Reshaping a nanobody against a Paenibacillus carrier domain

The site on this target, a carrier domain-containing protein from Paenibacillus, sets greasy side chains beside charged and polar ones on its helices and loops. A binder has to cover the hydrophobic surface without stranding the polar groups, which need new partners when water is pushed away.

Target sequence: MAELLERRVKEILSSHVDIAVDIDRLEEDAQLDSIGVNSINFIRTVLDIEGEFAFQFDIDFLGYESFGTVSALVSYVRQNAS

Starting nanobody: QVQLVESGGGLVQPGGSLRLSCAASGFTFGILLMGWYRQAPGKQRELVARFALDGRTYYADSVKGRFTISGDNAKNTVYLQMNSLKPEDTAVYYCNALVLIDETGSSVEPYWGQGTQVTVSS

Modelled complex:
Amino acid sequence: MAELLERRVKEILSSHVDIAVDIDRLEEDAQLDSIGVNSINFIRTVLDIEGEFAFQFDIDFLGYESFGTVSALVSYVRQNAS
Amino acid sequence: QVQLVESGGGLVQPGGSLRLSCAASGFTFGILLMGWYRQAPGKQRELVARFALDGRTYYADSVKGRFTISGDNAKNTVYLQMNSLKPEDTAVYYCNALVLIDETGSSVEPYWGQGTQVTVSS
């Protein structure tokens, strides 16, 4: 079974970046800045994740540089959503 | 250079009200989030309320219906109206802002105010 949380995080990310992102081809080790993430669209991504998964990011993790990769972000959400 | 100046704390009886304000200055590119955290003695800092650039608000469950956060983007100021105060609201309240630190929008830093004491005591 595909990881439902991982897919949703990727969908939310892709909805906020200006370039087209193919979720099915997106590697987990992809760098967030390489797929068009910046701090503004990252905050929008965070707010949507918080609403969907019912938790708030720690203040120290509101910058995408704290994660670096899609996989690091997914791991953080997995740890906090449960 | 970035400064957050808090005001409005004090001593109040249970059931009373206070209004906190936090004015930001000294930033160059903009603010993405502003909010209030609080820390009571012996407890971890907790998020109380947050106001985002797009107008979204968040409230901790313990304050929903009693506290209201609002923003004045023209003044780079956020307010926390605290009604129906309880002894459990006693804490140091810290303003926080997530500030863009570069022109390209790629980096942010959190900044904190000095804190303002709120004491709810009969």

All structures here are computed, and every verdict on binding comes from a prediction rather than an experiment. Numbering runs sequentially along each chain, not by an antibody scheme. Target residues are always labelled as such, and all others belong to the nanobody. Each variant is built on and compared with the incumbent, the best design up to that point.

1. R50Y, D54Y and R56H change CDR2, where R50 forms a salt bridge with target E50, D54 grazes target L47, and R56 lies against target L47 while pairing with target D48. The result is a large predicted loss. The variant cannot be placed reliably, so its contacts are unknown, but removing both arginines from an acidic patch is a plausible cause.

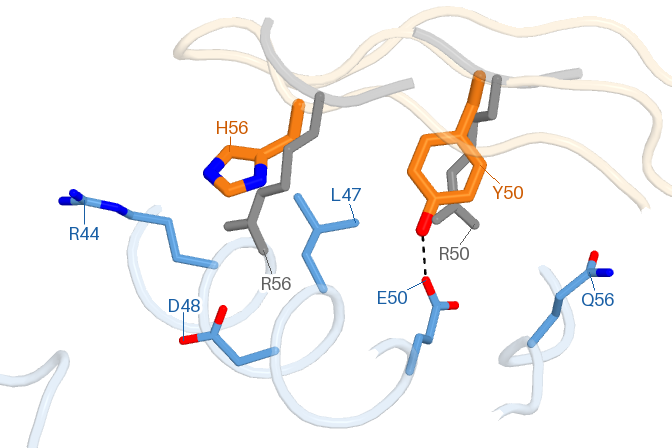
R56H and R50Y near target L47, D48 and E50, with old side chains in gray, new ones in orange and target residues in blue. In every panel, a dashed line is a polar contact in that particular model; only those that persist from model to model count as bonds in the text.

2. V108D replaces a CDR3 valine that only brushes target S39, L62 and G63. It is predicted to improve binding and joins the incumbent. D108 rests against target S39 and hydrogen-bonds to it, which valine's side chain cannot do. L33 also reaches target L62 and framework Y37 meets target I59, apparently helping to offset contacts lost by G105, S107 and P110.

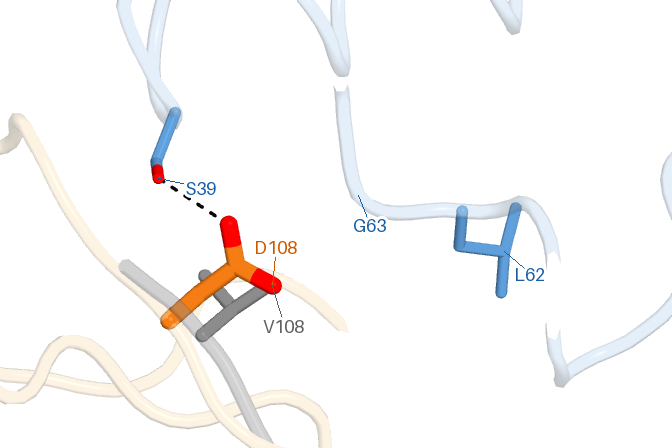
V108D beside target S39, L62 and G63.

3. D54A, L98E and S106I come together. D54 grazes target L47, L98 in CDR3 covers target I43 and L62, and the S106 backbone hydrogen-bonds to target Y64. Predicted binding falls sharply, and no dependable pose emerges. Burying a glutamate against hydrophobic side chains is probably costly, although L98E is not tested alone.

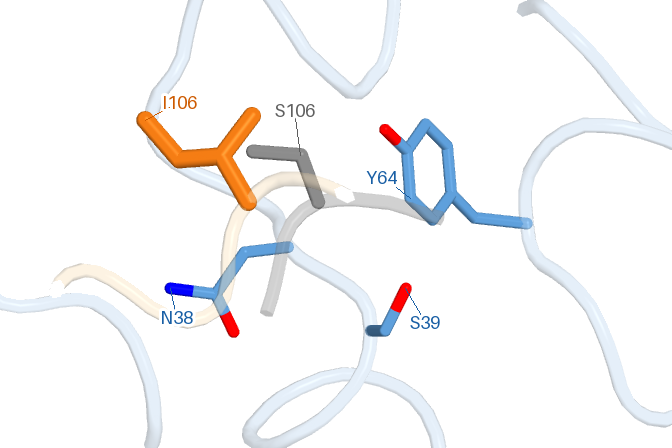
S106I near target N38, S39 and Y64.

4. R56T, S107Y and D108S alter the arginine that meets target L47 and D48, along with two CDR3 residues hydrogen-bonded to target S39, S107 through its backbone. This variant is predicted to impair binding severely. Its placement is too uncertain to interpret. Threonine cannot keep the salt bridge, but any of the edits could contribute.

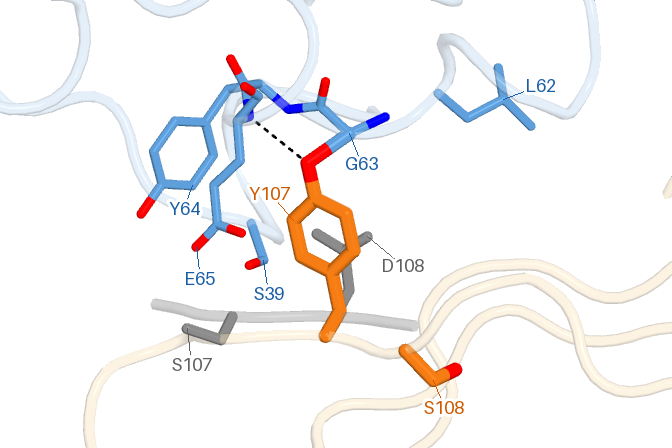
S107Y and D108S with target S39, L62, G63, Y64 and E65.

5. G55D and V99I change residues with no lasting target contact, while S106T changes the one whose backbone bonds to target Y64. Predicted binding stays about level, and the incumbent stands. D55 and I99 remain off the interface, and T106 keeps the bond, as one might expect of a main-chain interaction.

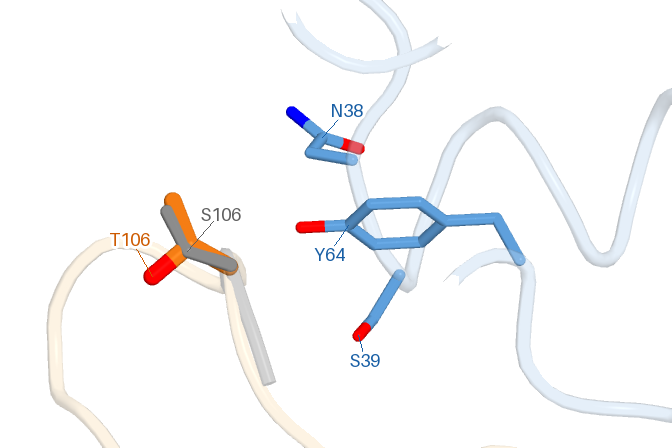
S106T alongside target N38, S39 and Y64.

6. L100E puts a charge in place of the CDR3 leucine lying against target I40. A predicted loss follows. E100 still touches target I40, but a carboxylate is probably a poor neighbour for isoleucine. The loop's contacts also shift: G105 and P110 gain some, while N96, S106 and S107 give some up.

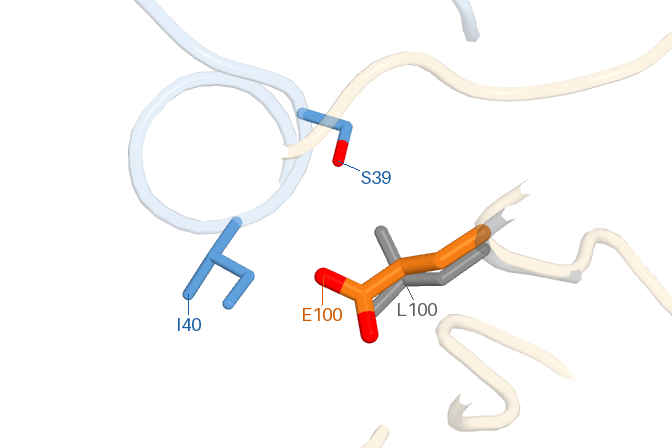
L100E next to target S39 and I40.

7. V99I and S106T return, now with P110L. Neither V99 nor P110 holds a persistent contact in the incumbent, and S106 bonds to target Y64 through its backbone. The set brings a predicted gain, and all three edits are carried forward. L110 settles against target I59 as N96 leaves it, and S107 loses its bond to target S39. Since the other two edits appeared in the neutral variant 5, leucine's hydrophobic contact is the likeliest explanation, though it is not isolated.

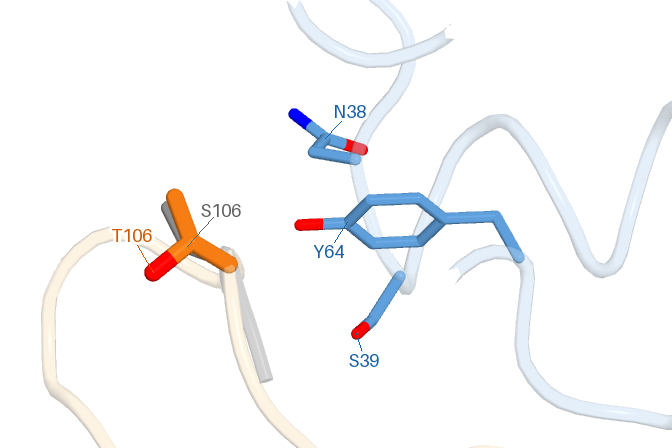
S106T with target N38, S39 and Y64.

8. G105K adds a long side chain to a CDR3 glycine that bonds backbone to backbone with target S39. Predicted binding is essentially unchanged, so glycine stays. K105 preserves the bond and leans on target I40, showing that an extra contact need not bring a benefit.

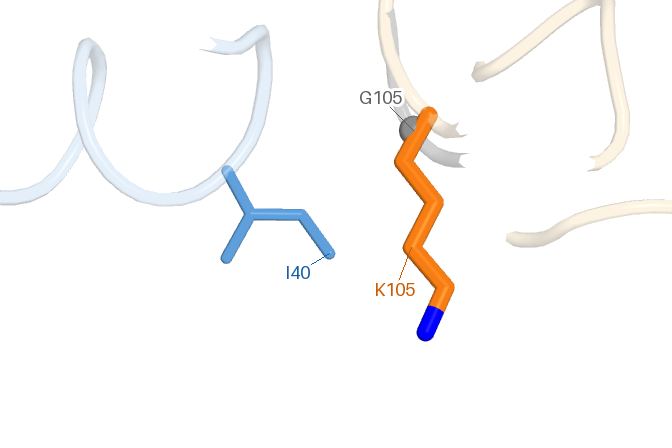
G105K beside target I40.

9. Y58H, L100F and G105D alter three contact residues. Y58 in CDR2 rests on and hydrogen-bonds to target Q56, L100 covers target I40, and G105 bonds to the backbone of target S39. The predicted loss is large. H58 and F100 keep their predecessors' contacts and A52 meets target L47, but D105 disengages. The missing backbone bond may matter, as may the fit of the new rings.

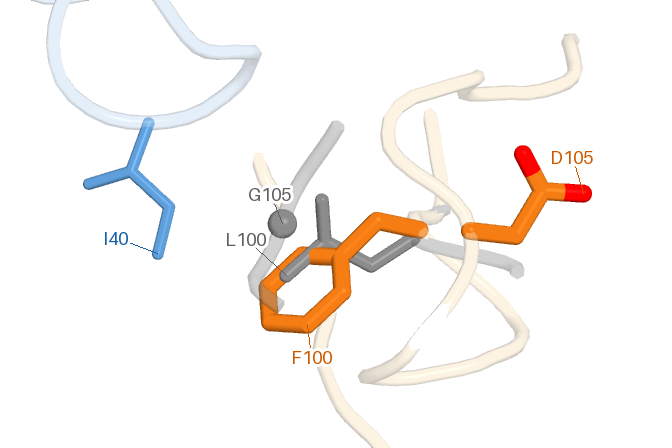
G105D and L100F near target I40, with the old binder laid onto the new pose.

10. T106K places a positive charge at the position whose backbone bonds to target Y64. There is no appreciable predicted change, and threonine is retained. K106 makes the same bond, which suggests that the side chain does little here.

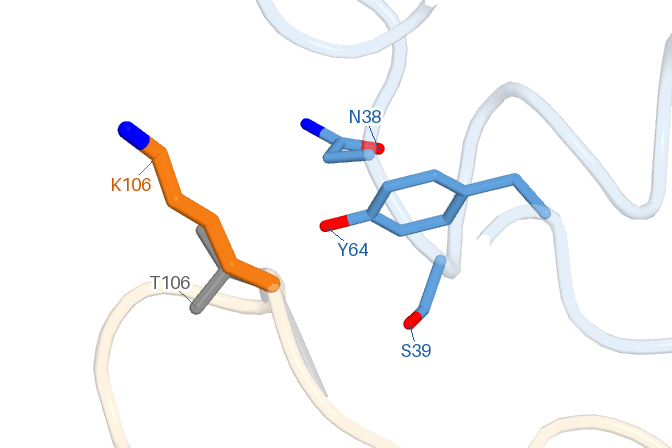
T106K near target N38, S39 and Y64.

11. L100G removes the side chain that covers target I40. It is predicted to impair binding greatly. G100 has no stable contact, and L32 in CDR1 also slips off target I40, although the T106 backbone gains a bond to target S39. Leucine probably both shields the isoleucine and steadies the neighbouring loops.

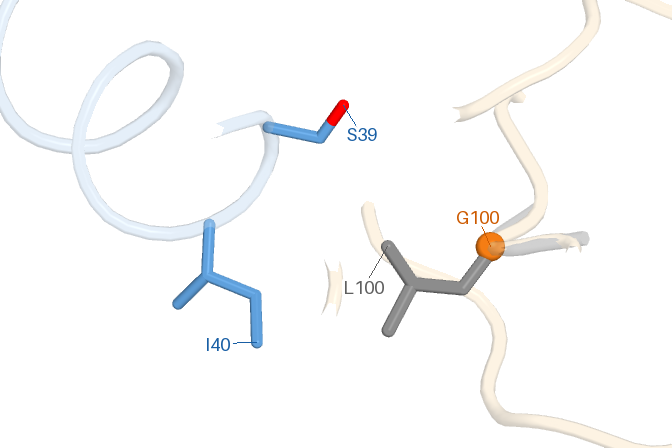
L100G by target S39 and I40.

12. R50S shortens the arginine paired with target E50. The prediction is a loss. S50 no longer engages the target, Y58 loses its hydrogen bond to target Q56, and L98 comes away from target I43. The salt bridge thus seems to help position other parts of the interface.

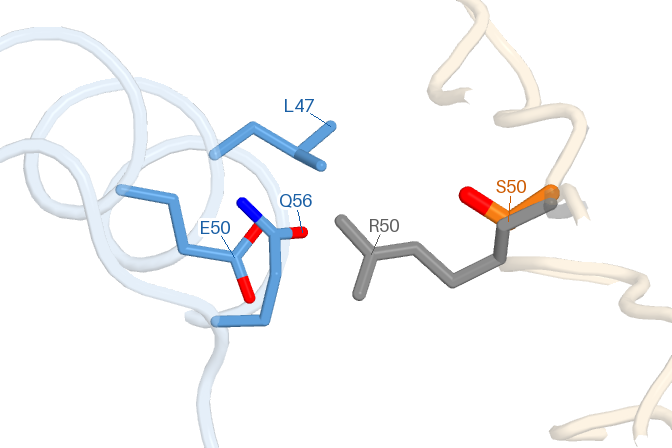
R50S with target L47, E50 and Q56.

13. Y58N, L100E and S107T replace the tyrosine on target Q56, the leucine on target I40 and a serine that skims target S39 and E65. Together they give a large predicted loss. N58 only brushes target L47, E50 and Q56, while E100 and T107 keep the old contacts. L100E is already unfavorable alone in variant 6, and losing the tyrosine's hold probably compounds it.

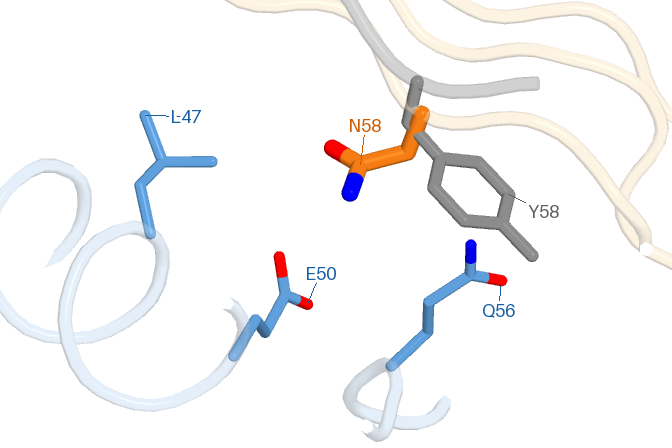
Y58N among target L47, E50 and Q56.

14. A52G, Y58R and S107N change an alanine grazing target L47, the tyrosine bonded to target Q56 and the serine near target S39 and E65. They are predicted to impair binding. G52 loses contact and N107 stays peripheral. R58 still touches target Q56, but trades that hydrogen bond for one to the backbone of target L47 and a salt bridge with target E50. L33 and T106 gain contacts too, so the contacts alone do not explain the result.

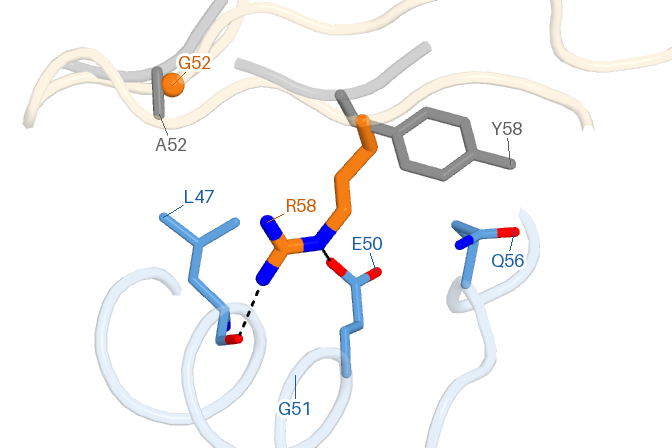
Y58R and A52G near target L47, E50, G51 and Q56.

15. R56F substitutes an aromatic ring for the arginine that lies along target L47 and pairs with target D48. Predicted binding weakens. F56 keeps the contact with target L47, and A52 joins it there, but the salt bridge is gone. Arginine probably suits this spot because it offers both a hydrocarbon stem and a charged tip.

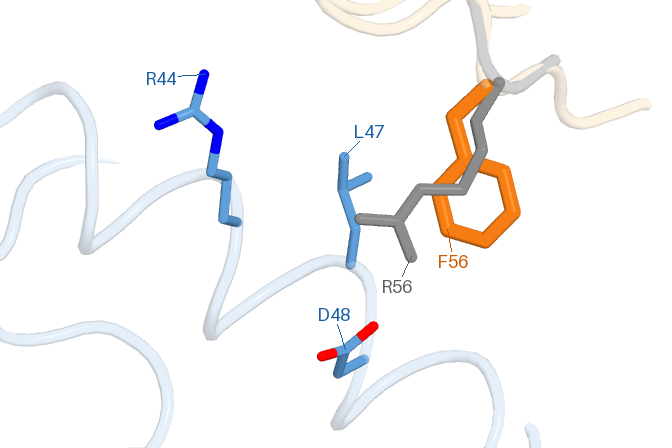
R56F beside target R44, L47 and D48.

16. T104E, S107Q and D108S all fall in CDR3. T104 grazes target N38, S107 skims target S39 and E65, and D108 hydrogen-bonds to target S39. Predicted binding holds roughly steady, and none is adopted. E104 and Q107 remain marginal, while S108 bonds to target S39 through side chain and backbone, joined by the T106 backbone. Position 108 therefore seems to need a hydrogen-bonding group more than a charge.

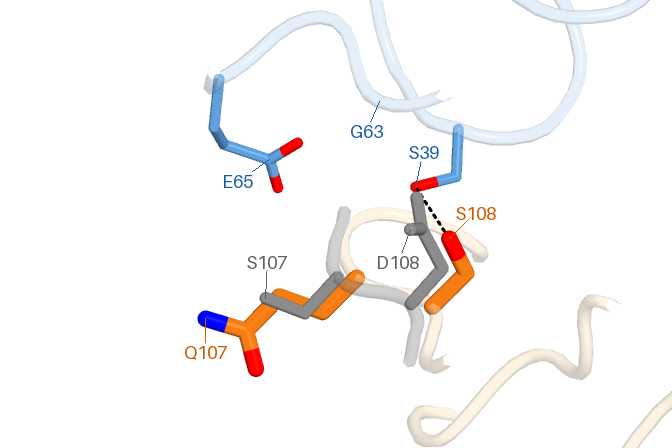
D108S and S107Q with target S39, G63 and E65.

17. T106D puts a negative charge on the residue whose backbone bonds to target Y64. The prediction is much the same as for the incumbent, which stays. D106 retains the bond, and tolerance of either charge again points to a main-chain role.

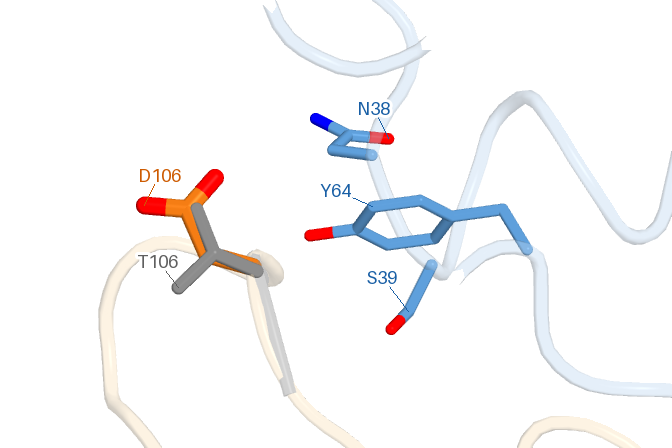
T106D near target N38, S39 and Y64.

18. R56Y, Y58I and S107H replace the arginine on target L47 and D48, the tyrosine on target Q56 and the serine near target S39 and E65. The combination yields a predicted loss. Y56 and I58 still touch target L47 and Q56 respectively, but the salt bridge and hydrogen bond disappear. That apparently outweighs a new bond from H107 to target E65 and added contacts by L33 and T106.

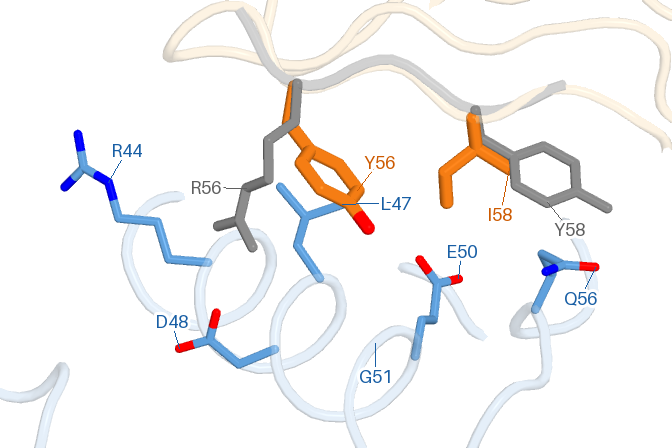
R56Y and Y58I with target R44, L47, D48, E50, G51 and Q56.

19. L53F enlarges a CDR2 leucine that has no sustained contact with the target. The edit is predicted to improve binding and is kept. F53 lies across target I40, I43 and R44, and L33 gains contact with target I43. The ring probably covers helix surface that leucine cannot reach, while leaving the salt bridges intact.

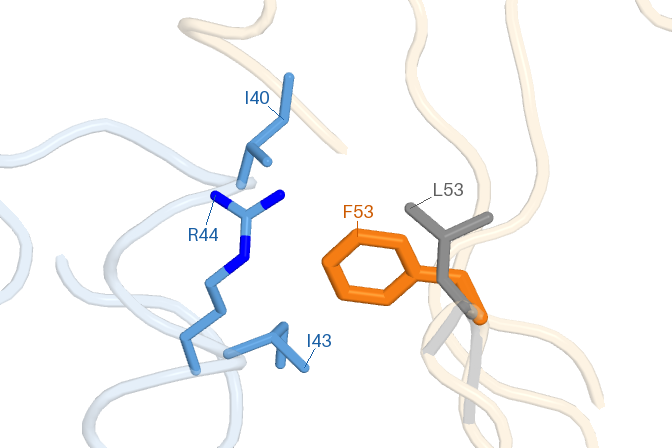
L53F beside target I40, I43 and R44.

Variant 19 is the best design overall. It carries L53F, V99I, S106T, V108D and P110L, has a confidently modelled interface, and shows a large predicted gain over the start.

Final nanobody: QVQLVESGGGLVQPGGSLRLSCAASGFTFGILLMGWYRQAPGKQRELVARFAFDGRTYYADSVKGRFTISGDNAKNTVYLQMNSLKPEDTAVYYCNALILIDETGTSDELYWGQGTQVTVSS

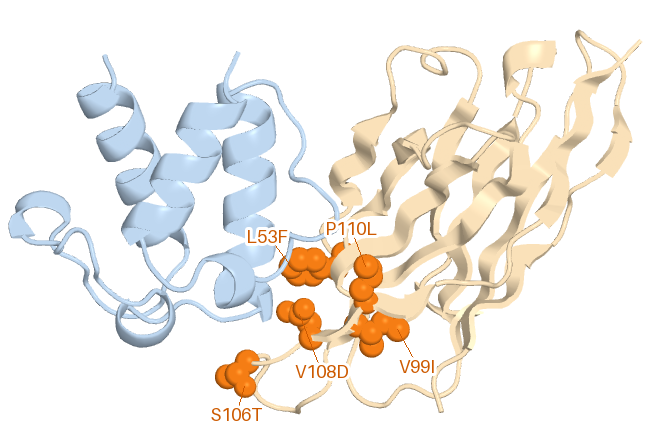
The whole final complex, with the target in pale blue, the binder in pale orange and side chains that differ from the start as orange spheres.

Against this target, the predictions favor a hydrophobic centre bordered by matched polar groups. L32, L33, F53, L98 and L100 cover the patch formed by target I40, I43 and L62, while Y37 and L110 meet target I59. An aromatic ring suits position 53, and leucine fares best of the residues tried at 100.

At the acidic edge, the predictions favor arginines at 50 and 56, paired with target E50 and D48. Tyrosine at 58, alongside the nanobody's framework L47, holds target Q56. In CDR3, a small hydrogen-bonding side chain at 108 suits target S39. Positions 105 and 106 bond through their backbones to target S39 and Y64, and 106 accepts several polar or charged side chains.

The predictions argue against putting a carboxylate on the hydrophobic patch, stripping the side chain from position 100, or trading either arginine for an uncharged residue. Replacing Y58 also looks risky, though it is only tried together with other edits.